# Reshaping a nanobody against a DUF4258 protein

A tryptophan sits on one strand of the target site, alongside hydrophobic side chains and charged loops. The target is a DUF4258 domain-containing protein from Betaproteobacteria.

Target sequence: MGMPNQPLPFKLNDVNLLRLIREAAADTARVFITKHAKQRMRERKITPTQVHDCLRRGNVSEPAHATAKGDWQCSITWRNAGDEITVVTVLMRDENGDWVVVVTVF

Starting nanobody: QVQLVESGGGLVQAGGSLRLSCAASGRISSRMDNGWFRQAQGKEREFVATIRRSDGSTYYTNSVKGRFTISRDDATNTVYLQMNSLKPEDTAIYYCAADIFSRGEFDTDEDDYDYWGQGTQVTVSS

Predicted complex (target, then binder):
């Protein structure tokens, strides 16, 4: 267990944010998909497997920025076999580590 | 996942008070915004109150302002609704709700909330 309740850095660039997202998303139990994102997945016929693959293999398509709550957000896009999906992702940190929240997809 | 369990409902006379509790458990539940909704028989579920995790700010539906107070105890991960000066029209099933991500506005629409409790009945008699 790392130092408890350490806040995310004041500025987190795309490379470091993506690395942290990929590290957390290696464990599906650390990925939360919001009700809104689930609805968007149904509308766009995007599977949970595609979302998880995007988090693990995609690249930043909308730059890292801090949210009003002090978390970090970016968009990650992944292209595979003619399909392209973009996942809007927030990285949250607590005393138990990093968590990935999928806010929406398109 | 996140689990929400309400308690504290019951029967109370008009003018009385009741405090509802919502124990939140599960990973990341301490990072969520919380709300209370209610549903009277034959009506749609309606917003009552919300509390923002980031700064503790609160927002209430007009019919409960000055009578109800939402609060949160971060140490126990528990949300409260103190209901004073109760009226028969406050009779409803009260639901605790949690929202993983908000856009900076108060979340007053039930579709903004990701997790829900099973509800607790509040009955206010004349």
């Amino acid at each position: 267990m790392g130092m408890p309740n350490q806040p995310l850095p004041f500025k987190l660039n795309d490379v470091n944010l993506l690395r942290l997202i990929r590290e957390a998303a290696a464990d599906t139990a650390r990925v939360f998909i919001t009700k809104h994102a689930k609805q968007r997945m149904r509308e766009r016929k995007i599977t949970p497997t595609q979302v998880h693959d995007c988090l693990r293999r995609g690249n930043v398509s909308e730059p890292a920025h801090a949210t009003a709550k002090g978390d970090w957000q970016c968009s990650i896009t992944w292209r595979n076999a003619g399909d392209e999906i973009t996942v809007v992702t927030v990285l949250m940190r607590d005393e138990n580590g990093d968590w990935v929240v999928v806010v929406t997809v398109f | 996942q996140v689990q929400l369990v309400e308690s504290g409902g019951g029967l109370v006379q008009a003018g009385g008070s009741l405090r509802l509790s919502c124990a939140a458990s599960g990973r990341i539940s301490s990072r969520m915004d919380n709300g209370w909704f209610r549903q009277a028989q034959g009506k749609e579920r309606e917003f009552v109150a919300t509390i923002r995790r980031s700064d503790g700010s609160t927002y209430y539906t007009n019919s409960v302002k000055g009578r109800f107070t939402i609060s949160r105890d971060d140490a126990t991960n528990t949300v409260y609704l103190q209901m004073n000066s109760l009226k028969p029209e406050d009779t409803a099933i009260y639901y605790c709700a949690a929202d993983i991500f908000s856009r900076g506005e108060f979340d007053t629409d039930e579709d903004d909330y990701d997790y829900w409790g099973q509800g607790t009945q509040v009955t206010v008699s004349s």

Numbering runs sequentially along each chain, without an antibody scheme. All structures and outcomes come from computation, not experiment. Each step makes replacements in the template, the best nanobody so far.

## Step 1

What does Arg27His/Asp114Gly do?

The variant ranks lower. In the template, CDR1 Arg27 rests on target Trp99, while CDR3 Asp114 hydrogen-bonds to the backbone of target Lys35. Losing either contact could matter, but the variant cannot be placed reliably enough to tell.

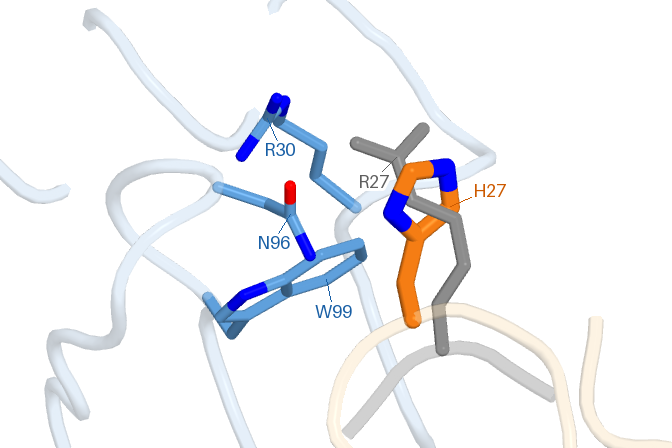
Arg27His, with the old side chain gray, the new one orange, and target Arg30, Asn96 and Trp99 blue. Each close-up shows one of several predicted models, with close polar atoms joined by dashes; the description keeps to bonds found in a majority of the models.

## Step 2

How does Ile100Pro/Ser102Leu/Asp111Asn/Asp114Ile fare?

It is expected to reduce affinity. These CDR3 replacements remove the isoleucine lying on target Phe32 and Val101, a hydroxyl bonded to target Lys69, and two carboxylates engaging target Lys35. No dependable binding geometry emerges to separate their effects.

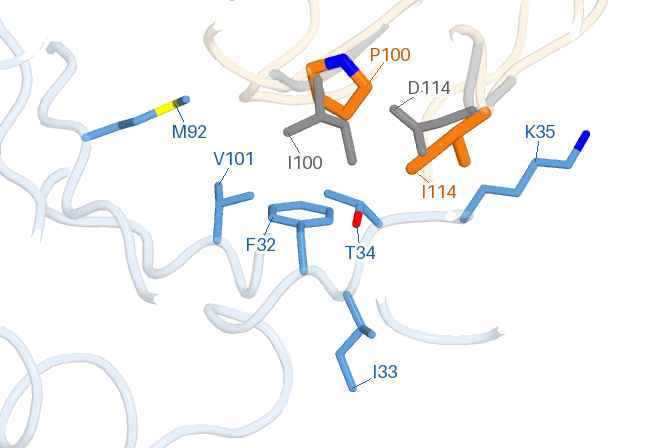
Ile100Pro/Asp114Ile laid onto the template's pose, near target Phe32, Lys35 and Val101.

## Step 3

What follows from Phe101Leu/Asp114Thr?

The design ranks far lower, and its placement is uncertain. CDR3 Phe101 covers target Val90 and Val103, which a smaller leucine may do less well. However, every variant so far also removes binder Asp114, so neither replacement alone can be blamed.

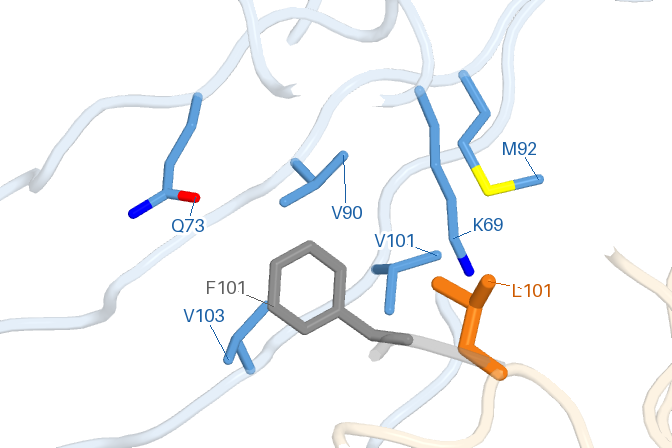
Phe101Leu near target Val90, Met92 and Val103.

## Step 4

What is the effect of Ser30Thr/Phe101Tyr/Arg103Tyr/Tyr115Leu?

The set is predicted to stabilize the complex and gives the new template. Binder Tyr101 packs against target Val90 and Met92 while hydrogen-bonding to Thr67 and Asp71, so tyrosine seems suited to a hydrophobic patch with a polar rim.

Two previously unengaged positions join in: Tyr103 bonds to target Gln73 and lies on Val103, and CDR1 Thr30 bonds to target Asp94 and Glu95. Leu115 makes no lasting contact. Elsewhere, binder Arg27 gains a salt bridge to target Asp27, and binder Asp33 loses one to target Lys69. The credit belongs to the set.

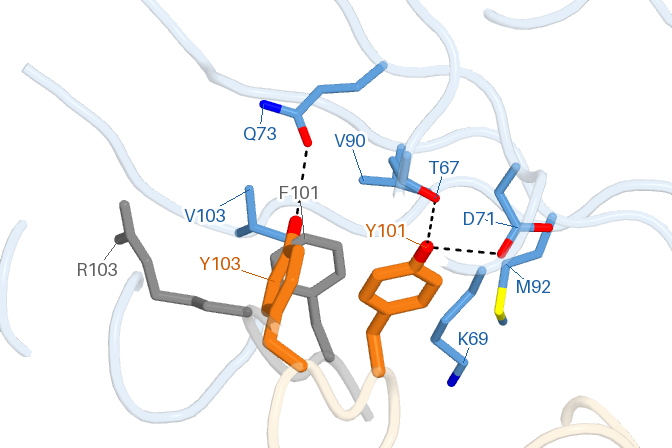
Phe101Tyr/Arg103Tyr among target Thr67, Asp71, Gln73 and Val90.

## Step 5

Where does Ile28Tyr rank?

It ranks lower than the template. CDR1 Ile28 rests against target Phe32, whereas tyrosine only grazes Phe32, Asp94 and Trp99. The larger ring apparently finds no snug fit.

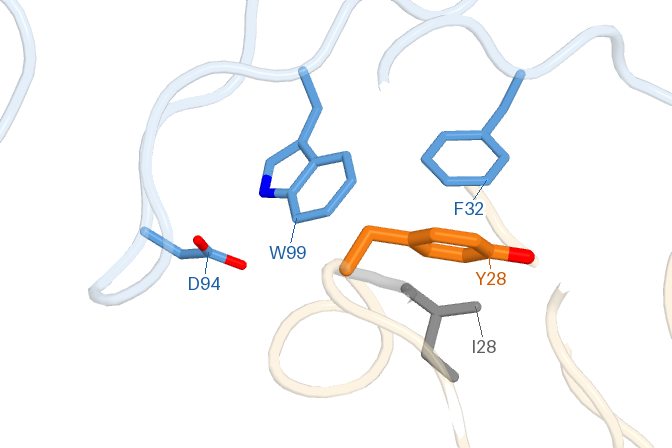
Ile28Tyr beside target Phe32, Asp94 and Trp99.

## Step 6

What happens with Tyr101Arg?

It is expected to reduce affinity sharply, and no reliable complex emerges. Although arginine could in principle pair with target Asp71, it probably cannot reproduce tyrosine's combination of packing on target Val90 and Met92 and bonding to Thr67 and Asp71.

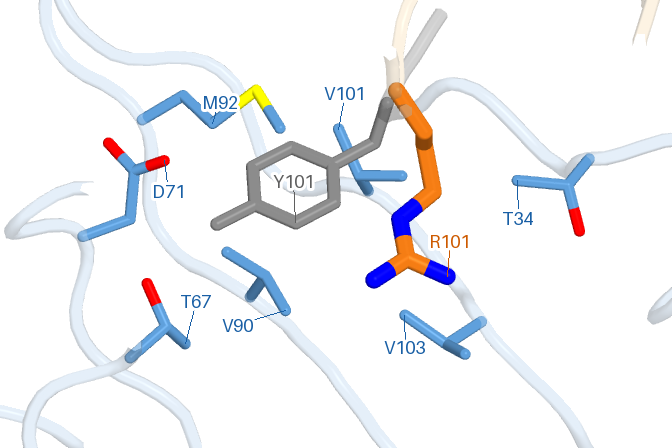
Tyr101Arg with target Thr67, Asp71, Val90 and Met92.

## Step 7

How does Asp99Leu compare?

It ranks higher and is carried forward. Neither side chain at this CDR3 position holds a target contact. Binder Tyr103 gains packing on target Gln73 while binder Ile28 leaves target Phe32, but these shifts do not clearly explain the result.

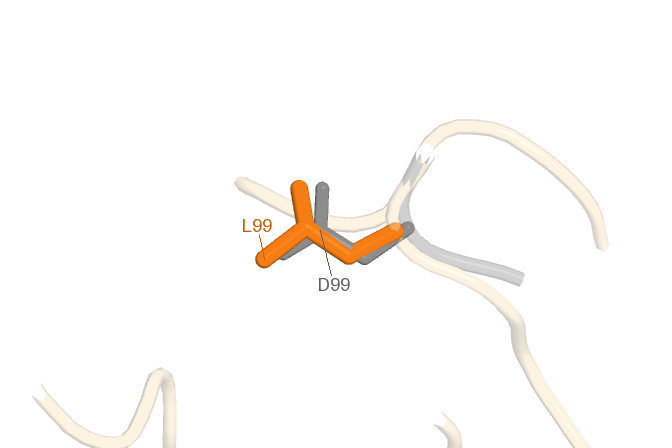
Asp99Leu, with no target residue close enough to draw.

## Step 8

What comes of Met32Tyr/Arg52Ser?

The pair is expected to enhance affinity and joins the template. These CDR1 and CDR2 positions have no steady target partner before or after, suggesting an indirect effect. Binder Asp33 regains its salt bridge to target Lys69, although other contacts disappear, including the bridge from binder Asp111 to target Lys35.

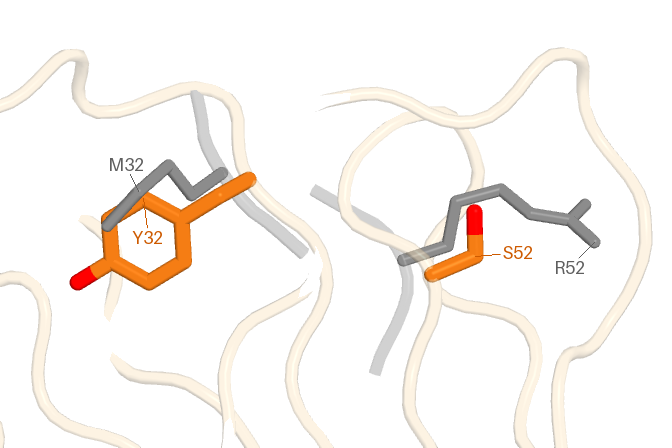
Met32Tyr/Arg52Ser, with no target residue in drawing range.

## Step 9

What does Arg27Lys/Ile28Ala/Ser54Asn/Leu115Lys do?

It is predicted to destabilize the complex greatly. Lys27 and Ala28 both contact target Trp99, but the salt bridge to target Asp27 is gone. Lys115 gives up the packing that leucine has by now acquired on target Phe32, while Asn54 touches target Lys69 as serine does. Binder Asp114 also leaves Phe32, so uncovering that target ring may contribute.

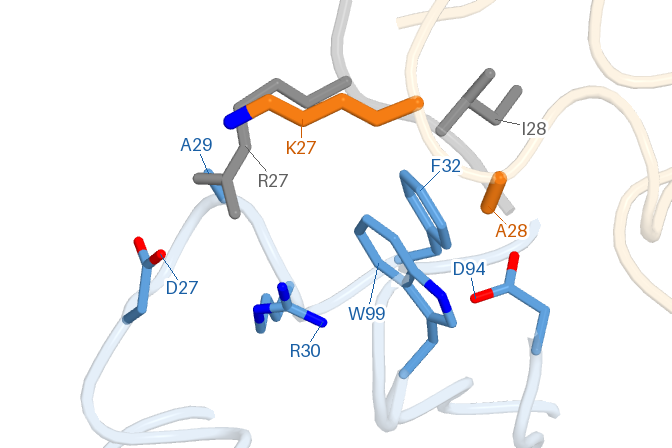
Arg27Lys/Ile28Ala near target Asp27, Phe32 and Trp99.

## Step 10

How does Tyr101Ser/Tyr103Arg fare?

This variant ranks far lower. Ser101 only brushes the target, without the bonds to target Thr67 and Asp71, and Arg103 loses hold of target Gln73. Serine keeps a hydroxyl but presumably lacks the reach and packing surface of the ring.

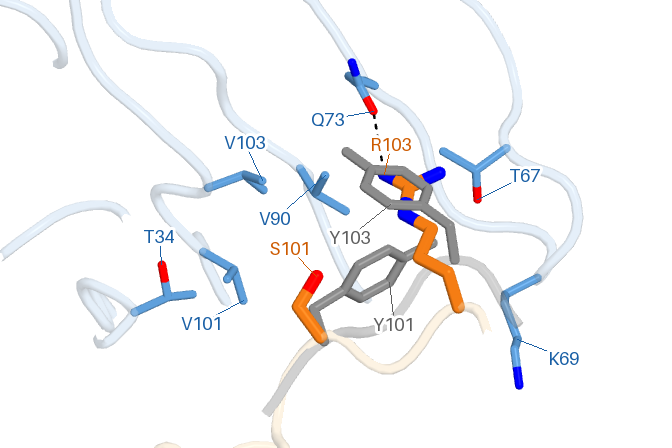
Tyr101Ser/Tyr103Arg with target Thr67, Gln73 and Val90.

## Step 11

What is the effect of Ser29Leu/Ser102Trp?

A large reduction in affinity is predicted. Leu29 keeps contact with target Trp99 and adds Met92. Trp102 retains the backbone hydrogen bond to target Lys69 but loses serine's side-chain bond. That loss, or the bulk at either position, may outweigh the added packing.

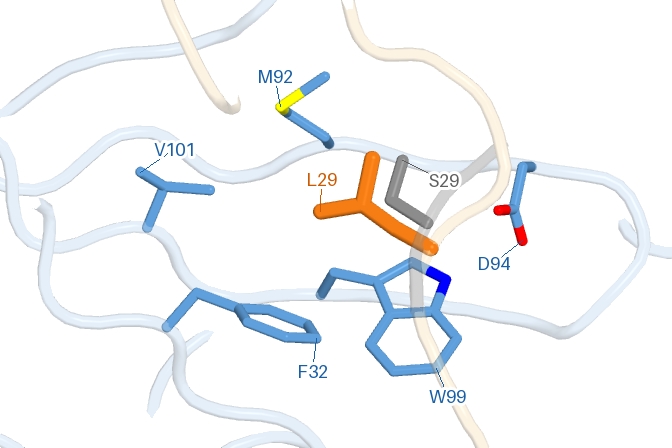
Ser29Leu beside target Met92 and Trp99.

## Step 12

Where does Thr30His rank?

It ranks far lower. Thr30 holds target Asp94 through both backbone and side chain, whereas histidine keeps only a side-chain bond. Neighboring CDR1 contacts also rearrange, suggesting that a small hydroxyl residue seats this loop better.

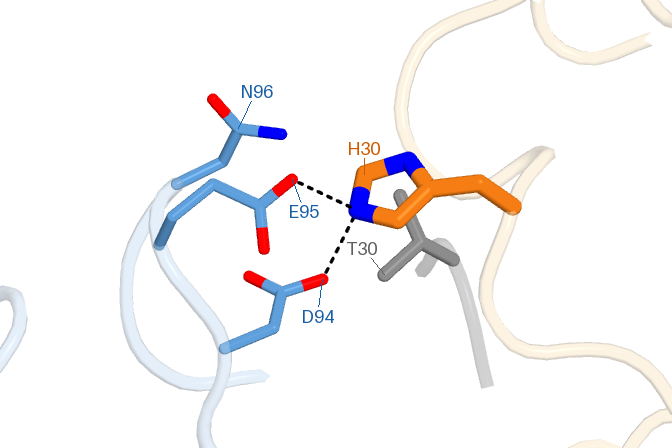
Thr30His next to target Asp94, Glu95 and Asn96.

## Step 13

What happens with Tyr113Pro?

Strong destabilization of the complex is predicted, although both residues merely skim target Lys35. Binder Asp111 loses its backbone bond to that lysine, and binder Asp112 forms a salt bridge with it. Proline's constrained backbone may be reshaping CDR3.

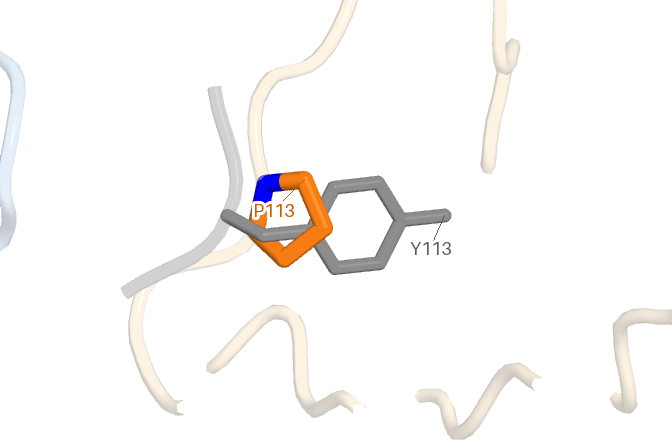
Tyr113Pro, with no target residue near enough to show.

## Step 14

What follows from Arg27Lys/Arg53Lys/Phe106Tyr?

The design ranks higher and becomes the template. Lys27 keeps the salt bridge to target Asp27 and contact with Ala29, adding packing on target Trp99 and Arg30 despite the latter's like charge. Positions 53 and 106 still make no steady contact. Lys27 may help, but it is not tested alone, and in step 9 it appears without this bridge in a far lower-ranking design.

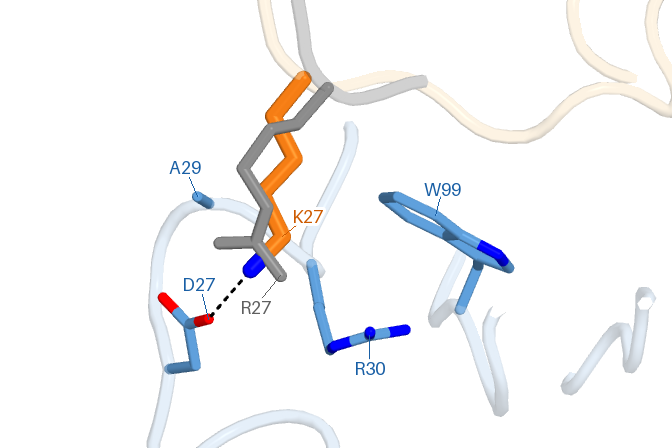
Arg27Lys among target Asp27, Ala29, Arg30 and Trp99.

## Step 15

How does Lys27Arg/Thr30Ser/Tyr101Pro/Tyr103Lys compare?

It is expected to reduce affinity greatly. Arg27 preserves the salt bridge and Ser30 the hydrogen bonds, which points toward CDR3 as the likelier cause. There, Pro101 loses the bonds to target Thr67 and Asp71 and nearly all packing, while Lys103 trades its contacts with target Thr67 and Gln73 for a backbone bond to Lys69.

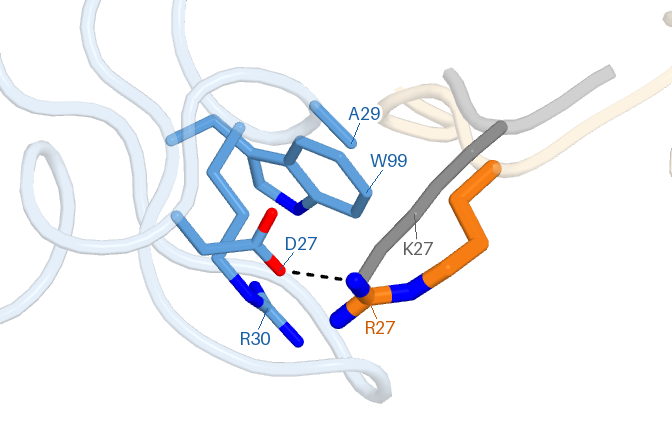
Lys27Arg near target Asp27, Arg30 and Trp99.

## Step 16

What comes of Lys27Pro?

The variant ranks lower. Proline only grazes target Trp99 and loses the salt bridge to target Asp27, so this position seems to prefer a long, positive side chain.

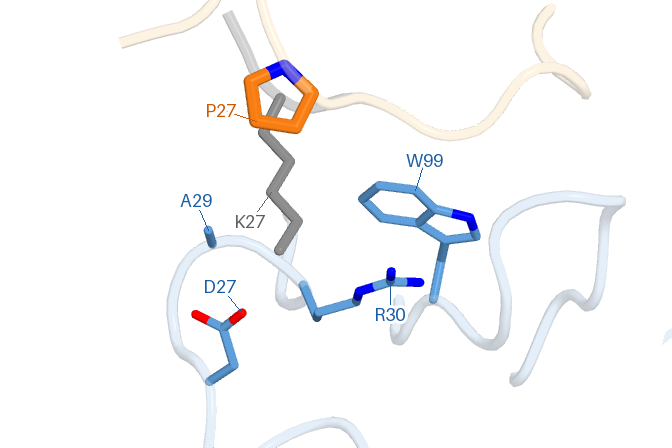
Lys27Pro beside target Asp27, Ala29 and Trp99.

## What the target wants from a binder

The best design comes from step 14. It combines the replacements of steps 4, 7, 8 and 14, ranks far higher than the start, and has a confidently predicted interface.

Final nanobody: QVQLVESGGGLVQAGGSLRLSCAASGKISTRYDNGWFRQAQGKEREFVATISKSDGSTYYTNSVKGRFTISRDDATNTVYLQMNSLKPEDTAIYYCAALIYSYGEYDTDEDDYDLWGQGTQVTVSS

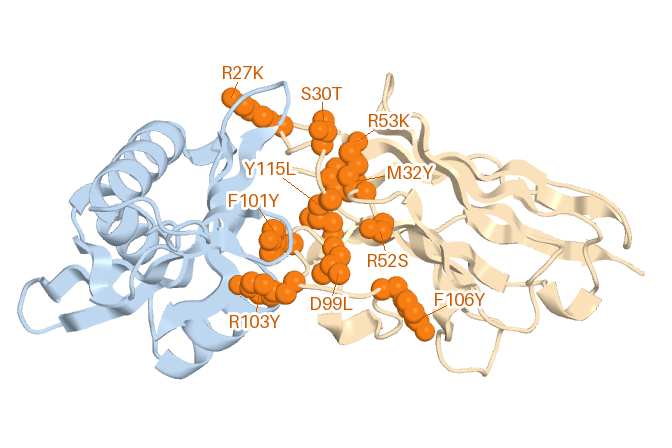
The final complex, with the target pale blue, the binder pale orange, and side chains that differ from the start as orange spheres.

In CDR3, the predictions favor tyrosine at 101, covering target Val90 and Met92 while bonding to Thr67 and Asp71. On evidence from combined replacements only, they also favor Tyr103 against target Gln73, Ser102 at target Lys69, hydrophobic residues at 100 and 115 over target Phe32, and Asp114 at the backbone of target Lys35.

In CDR1, they favor a long cation at 27 between target Asp27 and Trp99, and a small hydroxyl residue at 30 for target Asp94 and Glu95. Binder Arg31 and Asp33, never varied, supply salt bridges to target Asp71 and Lys69.

The predictions disfavor removing the ring at 101, placing bulky rings at 28 or 30, and introducing proline at 27 or 113.